# Antibody Fv design against a bacterial nucleotidyl transferase domain

An aspartate on a target strand, with two more aspartates nearby, marks this site on a bacterial polymerase nucleotidyl transferase domain-containing protein. The site also takes in hydrophobic helix faces and an arginine-rich loop.

Target sequence: MPAIESIVAALHPQKIILFGSYACGNPTPDSDVDLLIIMETTDPPTERFMKVARLLRPRLFPVDIVVYTPQEIEEALKHNNAFIREICTRGITLYERS

Starting Fv: VH: QVQLKESGPGLVAPSQSLSITCTVSGFSRSIRLINWVRQPPGKGLEWLGMILRDGDTSYNSALKSRLSISKDNSKSQVFLKMNSLHTDDTARYYCARQTSLGFMYWGQGTTLTVSS VL: DIQMTQSPASLSASVGETVTITCRASGNIEDDLAWYQQKQGKSPQLLVYYADNLLDGVPSRFSGSGSGTQYSLKINSLQPEDFGSYYCQHTYSLPLTFGGGTKLEIK

Modelled complex:
Amino acid sequence: MPAIESIVAALHPQKIILFGSYACGNPTPDSDVDLLIIMETTDPPTERFMKVARLLRPRLFPVDIVVYTPQEIEEALKHNNAFIREICTRGITLYERS
Amino acid sequence: QVQLKESGPGLVAPSQSLSITCTVSGFSRSIRLINWVRQPPGKGLEWLGMILRDGDTSYNSALKSRLSISKDNSKSQVFLKMNSLHTDDTARYYCARQTSLGFMYWGQGTTLTVSS
Amino acid sequence: DIQMTQSPASLSASVGETVTITCRASGNIEDDLAWYQQKQGKSPQLLVYYADNLLDGVPSRFSGSGSGTQYSLKINSLQPEDFGSYYCQHTYSLPLTFGGGTKLEIK
Repeated sequence: MPAIESIVAALHPQKIILFGSYACGNPTPDSDVDLLIIMETTDPPTERFMKVARLLRPRLFPVDIVVYTPQEIEEALKHNNAFIREICTRGITLYERS
Repeated sequence: QVQLKESGPGLVAPSQSLSITCTVSGFSRSIRLINWVRQPPGKGLEWLGMILRDGDTSYNSALKSRLSISKDNSKSQVFLKMNSLHTDDTARYYCARQTSLGFMYWGQGTTLTVSS
Repeated sequence: DIQMTQSPASLSASVGETVTITCRASGNIEDDLAWYQQKQGKSPQLLVYYADNLLDGVPSRFSGSGSGTQYSLKINSLQPEDFGSYYCQHTYSLPLTFGGGTKLEIK
């Protein structure tokens, strides 16, 4: 999927993880493709969303985007955040920086 | 299927506060990417703000000091609050769910009249 | 903030005519533009995304075009159900600004 390559080239993320119904193998026709992008940024979350959304054009399928920094992921896991823990354990890694 | 429905007080006096509720169904998880839009009678659409999955918000800069958007995932509800109402806040208020394609799902809207 | 200037504000046309509505953005929005139709008394409905892609179920007589700062919605062979208001919106940056709208009326 060229969308992942565009995100990597423009934003240089540490990791991109597919989660939600597509990662669990039970999507419906109305399901979004859910992506977690882990990258360094000082932007507020709404601007992070907009930056990634601009790179996914033209989009032929609905996509939902969540962007966290590596530090935010580390803090979420330390505090046993259920959402982040589910993504990290049941998600499908689409890209990881070597 | 995604469905949204707005509910609000209908009629409010000037200087009071508004709270409008958007009830969301058809989502499998946390509420996300809900936008508020208003439309004064006979006028165009005005974007008011948005709320993300994690609860972070962004607002129309001209209205930011008077707006607050919040949500309650357990009730499947998103809330728009507006303080210090004026008569020109009279409008139909919509909630809409944003996808990567645009605002694909809209509620029917609820009318707010600000009048003494 | 990017502002959207939509024209014309109102338009009268007969069934069977072809009409064009335009939007200008105050800055480059890189095709990140949507068109909405709003029939009288109803909620807006998405018609076109990413400048020129029709949402499934939208009749092929609708077409979007443009790039950069200039965009158009064209309606060929106008039908009675096409009357109402049309809005462009960019989703390039916050705030997500709408155009002023175009009211399309039957002549």

Binder residues are labelled HC (heavy chain) or LC (light chain) and numbered sequentially along each chain; unlabelled residues belong to the target. All structures and outcomes here come from computation, with no experimental test. Each step is compared with the parent sequence, the best design so far, which changes only where stated.

## LC aspartate 32 to glutamate, LC tyrosine 49 to phenylalanine

LC Asp32 in CDR-L1 forms a salt bridge with Arg57, and framework LC Tyr49 grazes Arg59. Predicted affinity decreases. The model cannot place this variant reliably, so contacts offer no explanation.

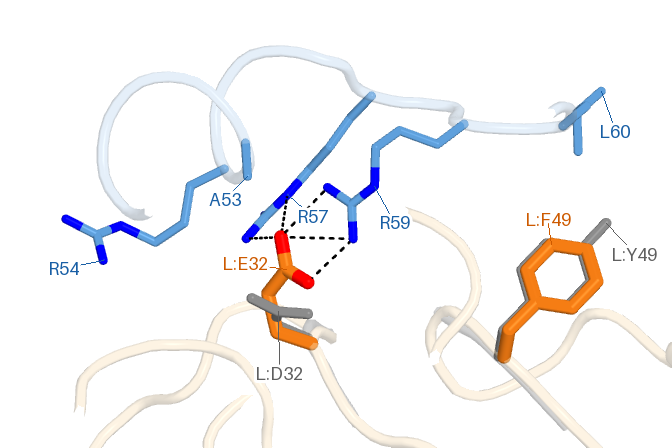
LC aspartate 32 to glutamate and tyrosine 49 to phenylalanine near Arg57 and Arg59, with old side chains gray, new ones orange and target residues blue. Each close-up shows one of several predicted models, with close polar atoms joined by dashes; the text goes by what most predictions agree on, which may be fewer bonds.

## HC leucine 52 to methionine, HC threonine 57 to leucine

In CDR-H2, HC Leu52 rests against Pro45 and Thr46, while HC Thr57 brushes Thr46. The pair is predicted to be harmless. Methionine keeps both contacts, apparently filling the same role, and the new leucine makes no lasting contact.

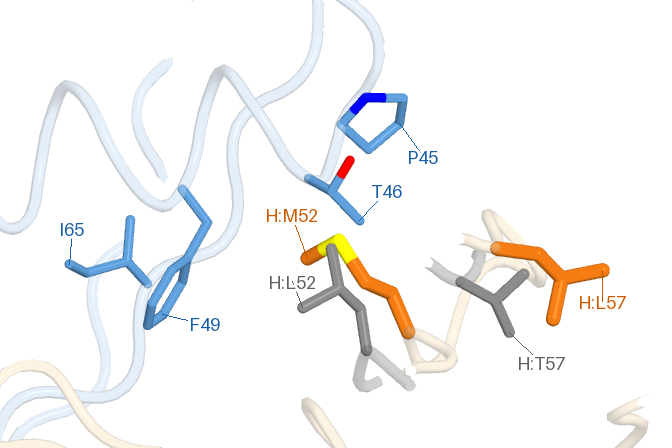
HC leucine 52 to methionine and threonine 57 to leucine beside Pro45 and Thr46.

## LC tyrosine 50 to leucine

LC Tyr50 in CDR-L2 lies against Arg57 and Pro58. Predicted affinity is essentially unchanged. Leucine meets Arg57 and Arg59, suggesting that the ring is dispensable here.

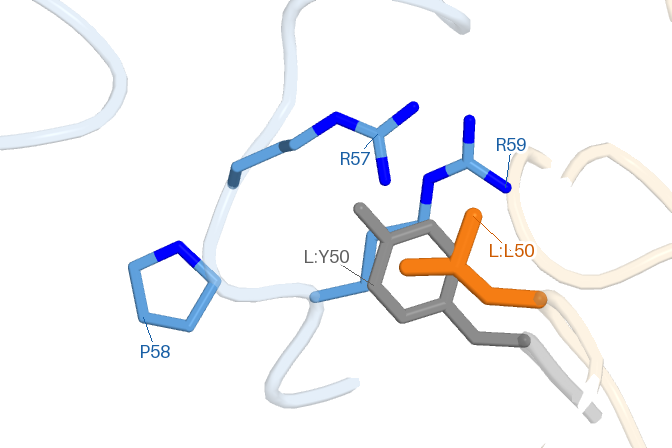
LC tyrosine 50 to leucine beside Arg57, Pro58 and Arg59.

## HC aspartate 54 to tyrosine

HC Asp54 in CDR-H2 only skims Pro45 and Tyr68. The variant comes out level in the prediction. Tyrosine reaches Val66 and Phe83, but the extra hydrophobic contact brings no evident gain.

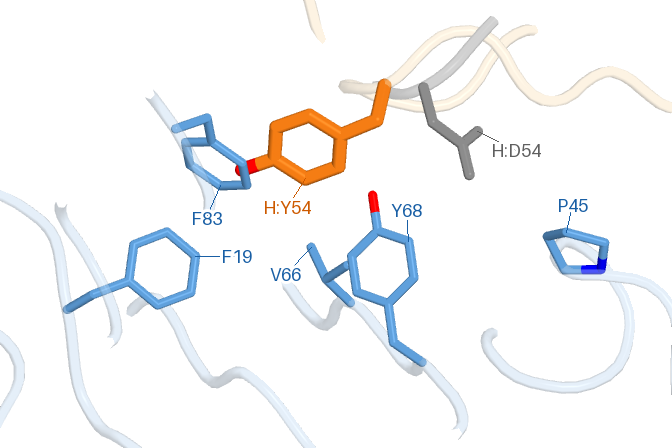
HC aspartate 54 to tyrosine near Val66, Tyr68 and Phe83.

## HC aspartate 56 to tryptophan, LC tyrosine 50 to arginine

HC Asp56 in CDR-H2 touches Pro45; LC Tyr50 covers Arg57 and Pro58. The model finds binding about as likely as before. Tryptophan still touches Pro45, and the new arginine sits near Arg57 and Arg59, where any repulsion seems mild or offset.

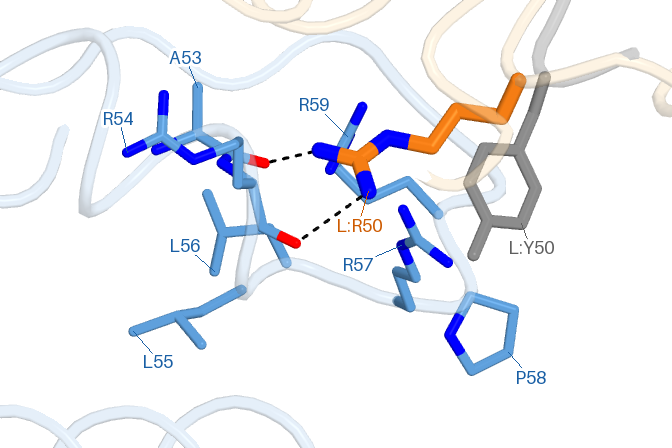
LC tyrosine 50 to arginine near Arg57 and Arg59.

## HC phenylalanine 27 to threonine, HC threonine 99 to asparagine

Neither HC Phe27 (CDR-H1) nor HC Thr99 (CDR-H3) contacts the target consistently. Predicted affinity increases, and this becomes the parent sequence. HC Asn99 hydrogen-bonds to Asp32, which loses its salt bridges to HC Arg32 and HC Arg97, and HC Ser100 gains a backbone bond with Val63. A better-seated CDR-H3 is plausible, though HC Thr27 could contribute indirectly.

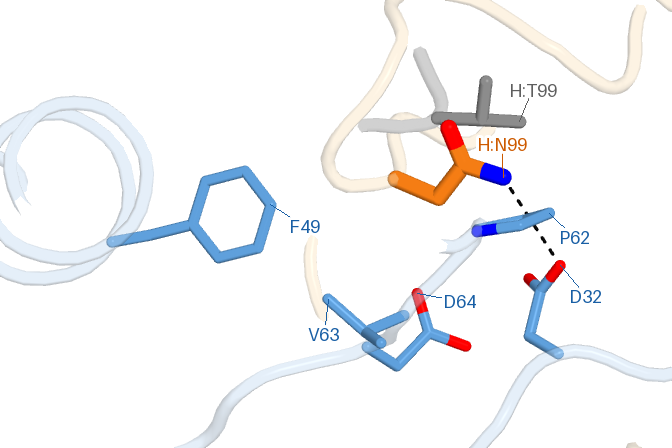
HC threonine 99 to asparagine near Asp32 and Pro62.

## HC serine 30 to lysine, HC leucine 33 to tyrosine

In CDR-H1, HC Ser30 has no stable contact and HC Leu33 leans on Phe49. This variant is far less likely to bind, by the model. No dependable structure emerges; tyrosine might crowd Phe49, but the lysine could equally be responsible.

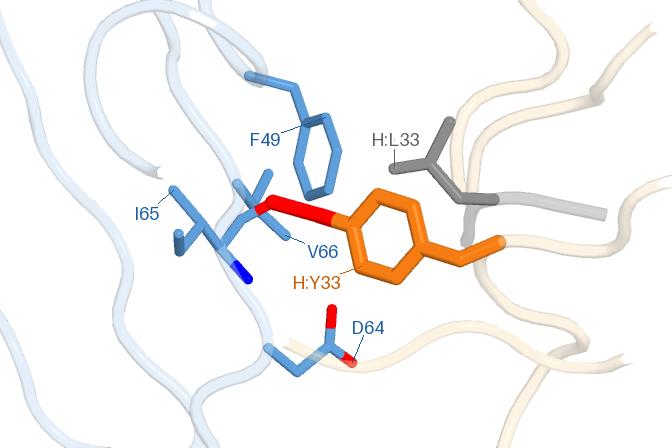
HC leucine 33 to tyrosine near Phe49 and Asp64.

## HC arginine 32 to lysine, HC aspartate 54 to threonine

HC Arg32 in CDR-H1 pairs with Asp34 and Asp64, and HC Asp54 skims Pro45 and Tyr68. The variant is predicted to bind more tightly and is carried forward. Lysine bridges Asp32 and Asp34, threonine meets Tyr68, and HC Arg53 engages Phe19, Asp34 and Val66. Shedding a negative charge while keeping a positive one probably suits this acidic region.

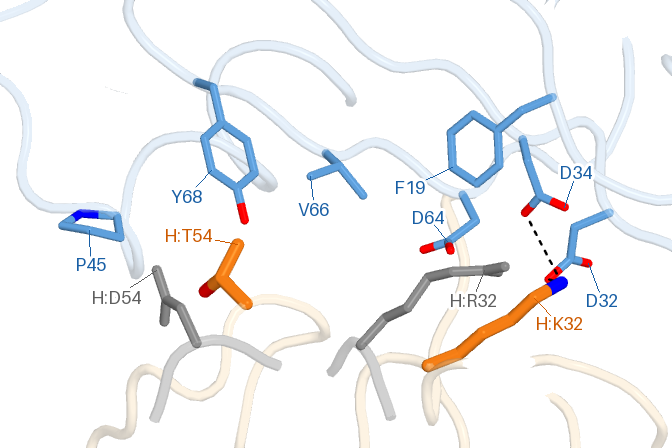
HC arginine 32 to lysine and aspartate 54 to threonine near Asp32, Asp34, Asp64 and Tyr68.

## HC serine 30 to glycine, HC leucine 52 to glutamate, LC threonine 91 to asparagine

HC Ser30 now touches Phe83, HC Leu52 covers Pro45 and Thr46, and LC Thr91 in CDR-L3 grazes Met50. The set comes out behind in the prediction. Glycine loses Phe83, glutamate keeps only Thr46, and asparagine remains peripheral. Lost packing and a charge against a largely nonpolar surface may both matter.

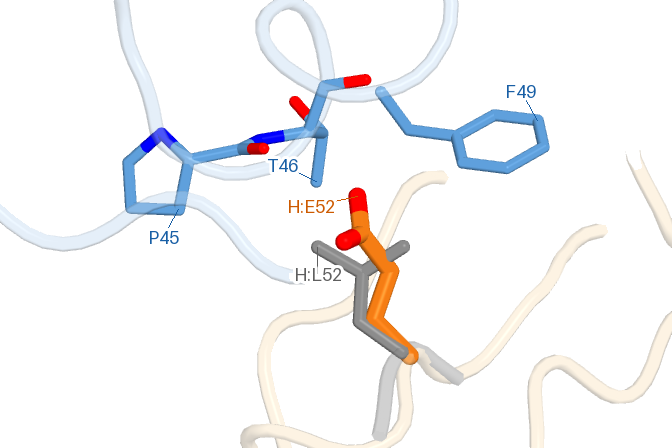
HC leucine 52 to glutamate near Pro45, Thr46 and Phe49.

## HC aspartate 56 to glycine

HC Asp56 sits against Pro45. The edit is predicted to be helpful and joins the parent sequence. Glycine hardly reaches the target, but HC Leu52 gains Phe49, and LC Asp32 and LC Tyr50 gain Arg59. Removing the charged side chain may let the Fv settle differently.

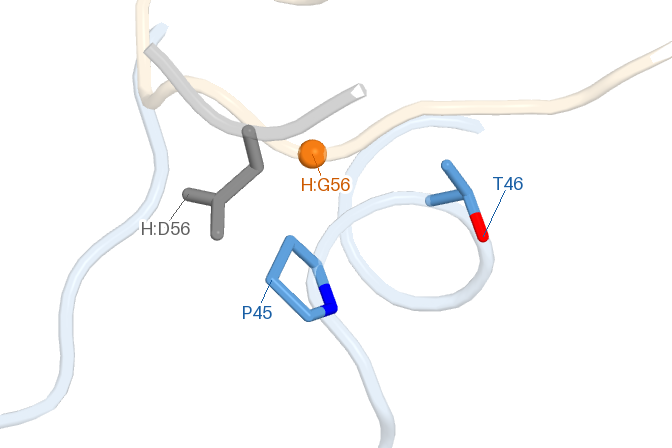
HC aspartate 56 to glycine beside Pro45 and Thr46.

## HC serine 30 to threonine, LC tyrosine 49 to phenylalanine, LC leucine 94 to methionine

HC Ser30 contacts Phe83, LC Tyr49 brushes Arg59 and Leu60, and LC Leu94 in CDR-L3 spans Thr46 and Met50. Predicted affinity decreases sharply. Threonine keeps Phe83 and phenylalanine meets Leu60, but methionine loses Met50, while LC Asp32 and LC Tyr50 release Arg59. These losses suggest a light-chain cause.

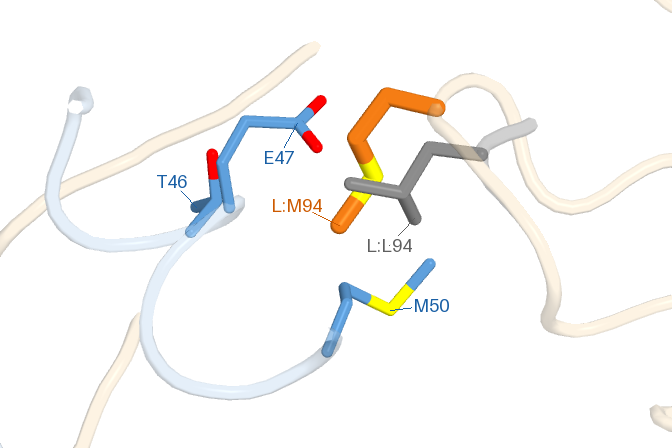
LC leucine 94 to methionine near Thr46 and Met50.

## HC arginine 29 to phenylalanine, HC serine 30 to threonine, LC leucine 55 to glutamate

HC Arg29 in CDR-H1 lies on Ala82 and Phe83 and pairs with Glu86. HC Ser30 touches Phe83, while LC Leu55 in CDR-L2 has no steady partner. The trio comes out ahead in the prediction and becomes the parent sequence. Phenylalanine covers Ala82, Phe83 and Glu86, threonine keeps Phe83, and glutamate stays clear of the target. Aromatic packing may outweigh the salt bridge, although no edit is isolated.

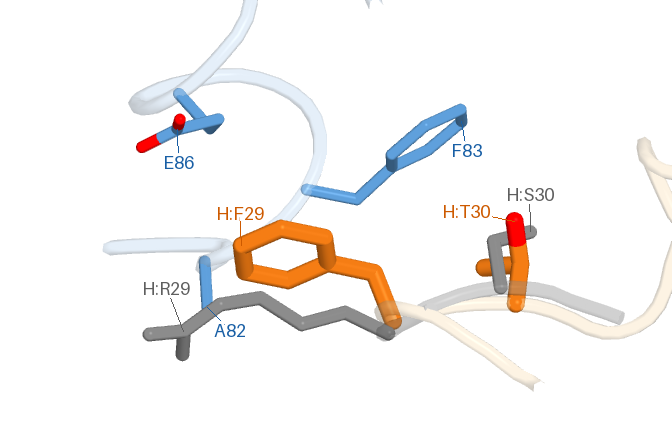
HC arginine 29 to phenylalanine and serine 30 to threonine beside Ala82, Phe83 and Glu86.

## HC glycine 56 to leucine, HC asparagine 99 to lysine

HC Gly56 skims Pro45 and Thr46; HC Asn99 bonds to Asp32 and touches Pro62. The pair is predicted to be very harmful. Leucine meets Pro45, lysine bonds to the Asp30 backbone instead, and HC Phe29 leaves its helix patch. Either longer side chain could displace the heavy chain.

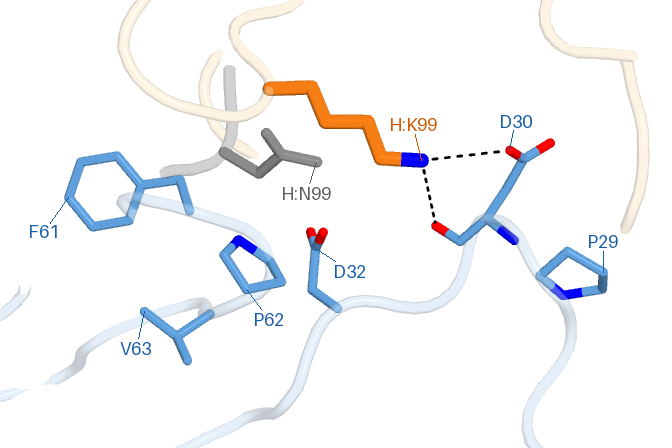
HC asparagine 99 to lysine near Asp30, Asp32 and Pro62.

## HC serine 100 to glycine, LC tyrosine 50 to leucine

HC Ser100 in CDR-H3 hydrogen-bonds to the Phe61 and Val63 backbones, and LC Tyr50 covers Pro58 and Arg59. The variant is predicted to bind much more weakly. Glycine makes only a backbone bond to Arg59, leucine retains just Arg59, and HC Phe29 disengages. The leucine was tolerated in an earlier parent sequence, so glycine is the likelier cause.

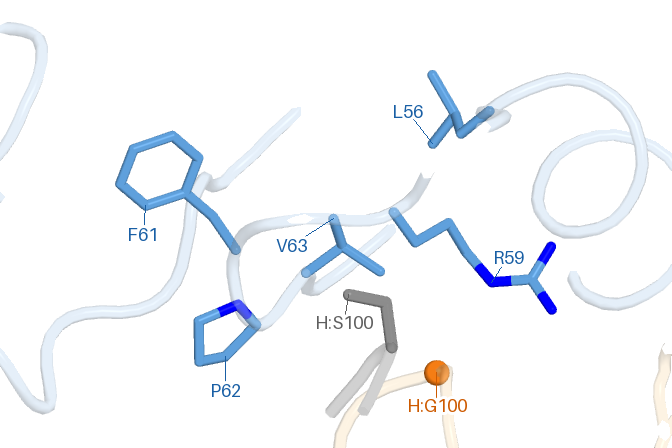
HC serine 100 to glycine near Arg59, Phe61 and Val63.

## HC arginine 53 to phenylalanine, LC glutamate 30 to glutamine, LC tyrosine 92 to glutamate

HC Arg53 in CDR-H2 bridges Asp34 and Asp64 and contacts Val66 and Phe83. LC Glu30 (CDR-L1) pairs with Arg57, and the LC Tyr92 backbone (CDR-L3) bonds to Arg54. By the model, binding becomes less likely. Phenylalanine and glutamine offer packing but no salt bridges, a loss that the new LC Glu92 pairing with Arg54 apparently cannot repay.

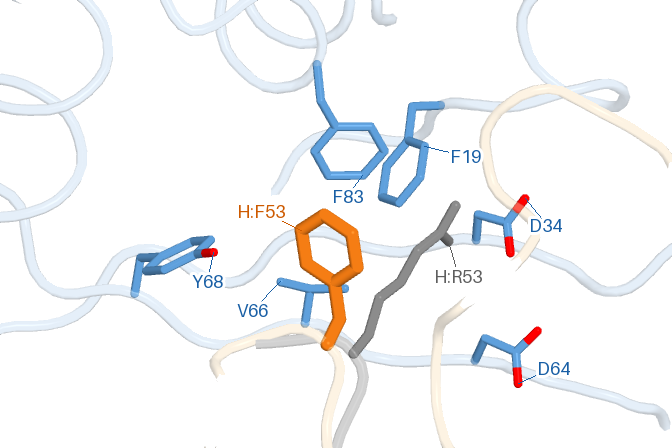
HC arginine 53 to phenylalanine near Asp34, Asp64, Val66 and Phe83.

## HC serine 100 to isoleucine

HC Ser100 bonds to the Phe61 and Val63 backbones. Predicted affinity holds steady. Isoleucine keeps the backbone bond with Val63 and nestles among Ala53, Leu56, Arg59, Pro62 and Val63. Packing seems to compensate for the missing hydroxyl, which glycine could not do.

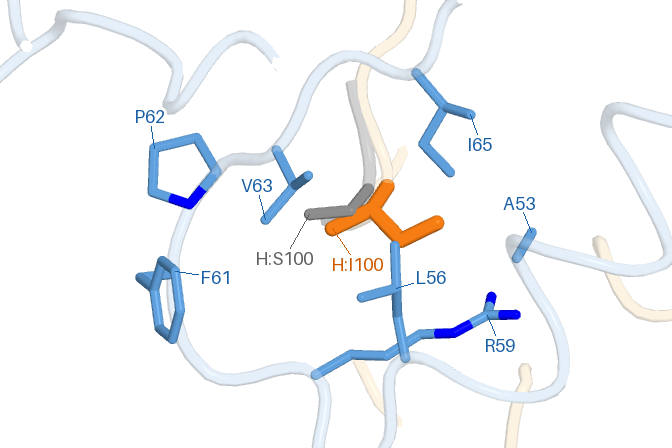
HC serine 100 to isoleucine among Leu56, Arg59, Pro62 and Val63.

## HC arginine 53 to tyrosine, LC tyrosine 49 to asparagine

HC Arg53 pairs with Asp34 and Asp64, while LC Tyr49 rests on Leu60. The variant falls far behind in the prediction. Tyrosine lies along Ile65, Val66 and Tyr68 and bonds to the Val67 backbone; asparagine loses Leu60. Both the missing charge and the lost packing could contribute.

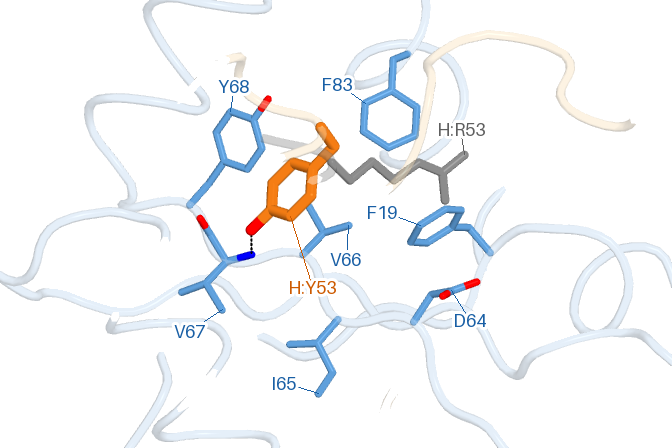
HC arginine 53 to tyrosine near Asp64, Val66, Val67 and Tyr68.

## HC arginine 53 to tyrosine

Here only HC Arg53, partner of Asp34 and Asp64, changes. Predicted affinity decreases steeply. Tyrosine again finds Val66, Val67 and Tyr68, but both salt bridges vanish and HC Phe29 loses its contacts. This edit alone suffices for a large predicted loss, probably because a neutral ring cannot balance the aspartates.

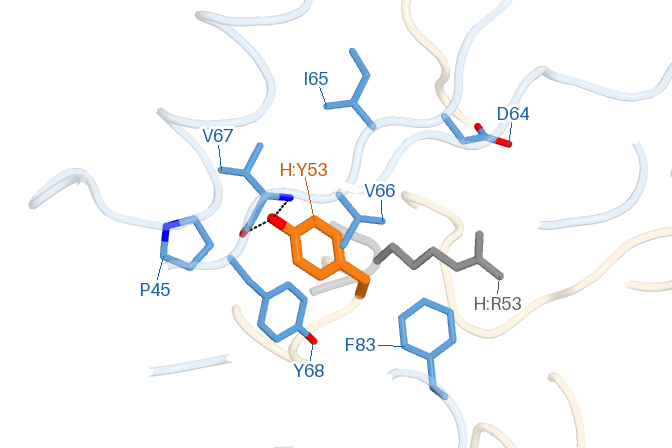
HC arginine 53 to tyrosine beside Asp64, Val66 and Tyr68.

## The resulting design

The best design comes from the step that introduces HC Phe29, HC Thr30 and LC Glu55, and it retains HC Thr27, Lys32, Thr54, Gly56 and Asn99. It comes out far ahead of the start in the prediction, with a confidently modelled interface.

Final Fv: VH: QVQLKESGPGLVAPSQSLSITCTVSGTSFTIKLINWVRQPPGKGLEWLGMILRTGGTSYNSALKSRLSISKDNSKSQVFLKMNSLHTDDTARYYCARQNSLGFMYWGQGTTLTVSS VL: DIQMTQSPASLSASVGETVTITCRASGNIEDDLAWYQQKQGKSPQLLVYYADNLEDGVPSRFSGSGSGTQYSLKINSLQPEDFGSYYCQHTYSLPLTFGGGTKLEIK

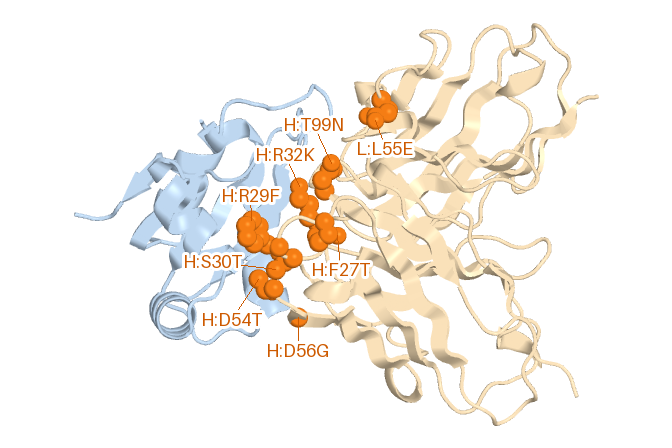
The final complex, with the target pale blue, the binder pale orange and side chains that differ from the start as orange spheres.

## What this target wants

The predictions favor positive charge at Asp32, Asp34 and Asp64, supplied by HC Lys32 and HC Arg53, with HC Asn99 adding a hydrogen bond. HC position 100 appears to need a side chain that bonds or packs near Val63; serine and isoleucine both serve.

Around this centre, the favored design places HC Phe29 and HC Thr30 on Phe83, leucines at HC 33, HC 52 and LC 94 on the Pro45 to Met50 helix, and acidic LC Glu30 and LC Asp32 toward the arginine-rich loop. Small, neutral residues suit HC 54 and HC 56, while LC 50 is permissive.

The clearest things to avoid, by the model, are an aromatic at HC 53 and, probably, glycine at HC 100. Replacing LC Tyr49, putting tyrosine at HC 33, glutamate at HC 52 or lysine at HC 99 also accompanies predicted losses, though only in combination with other edits.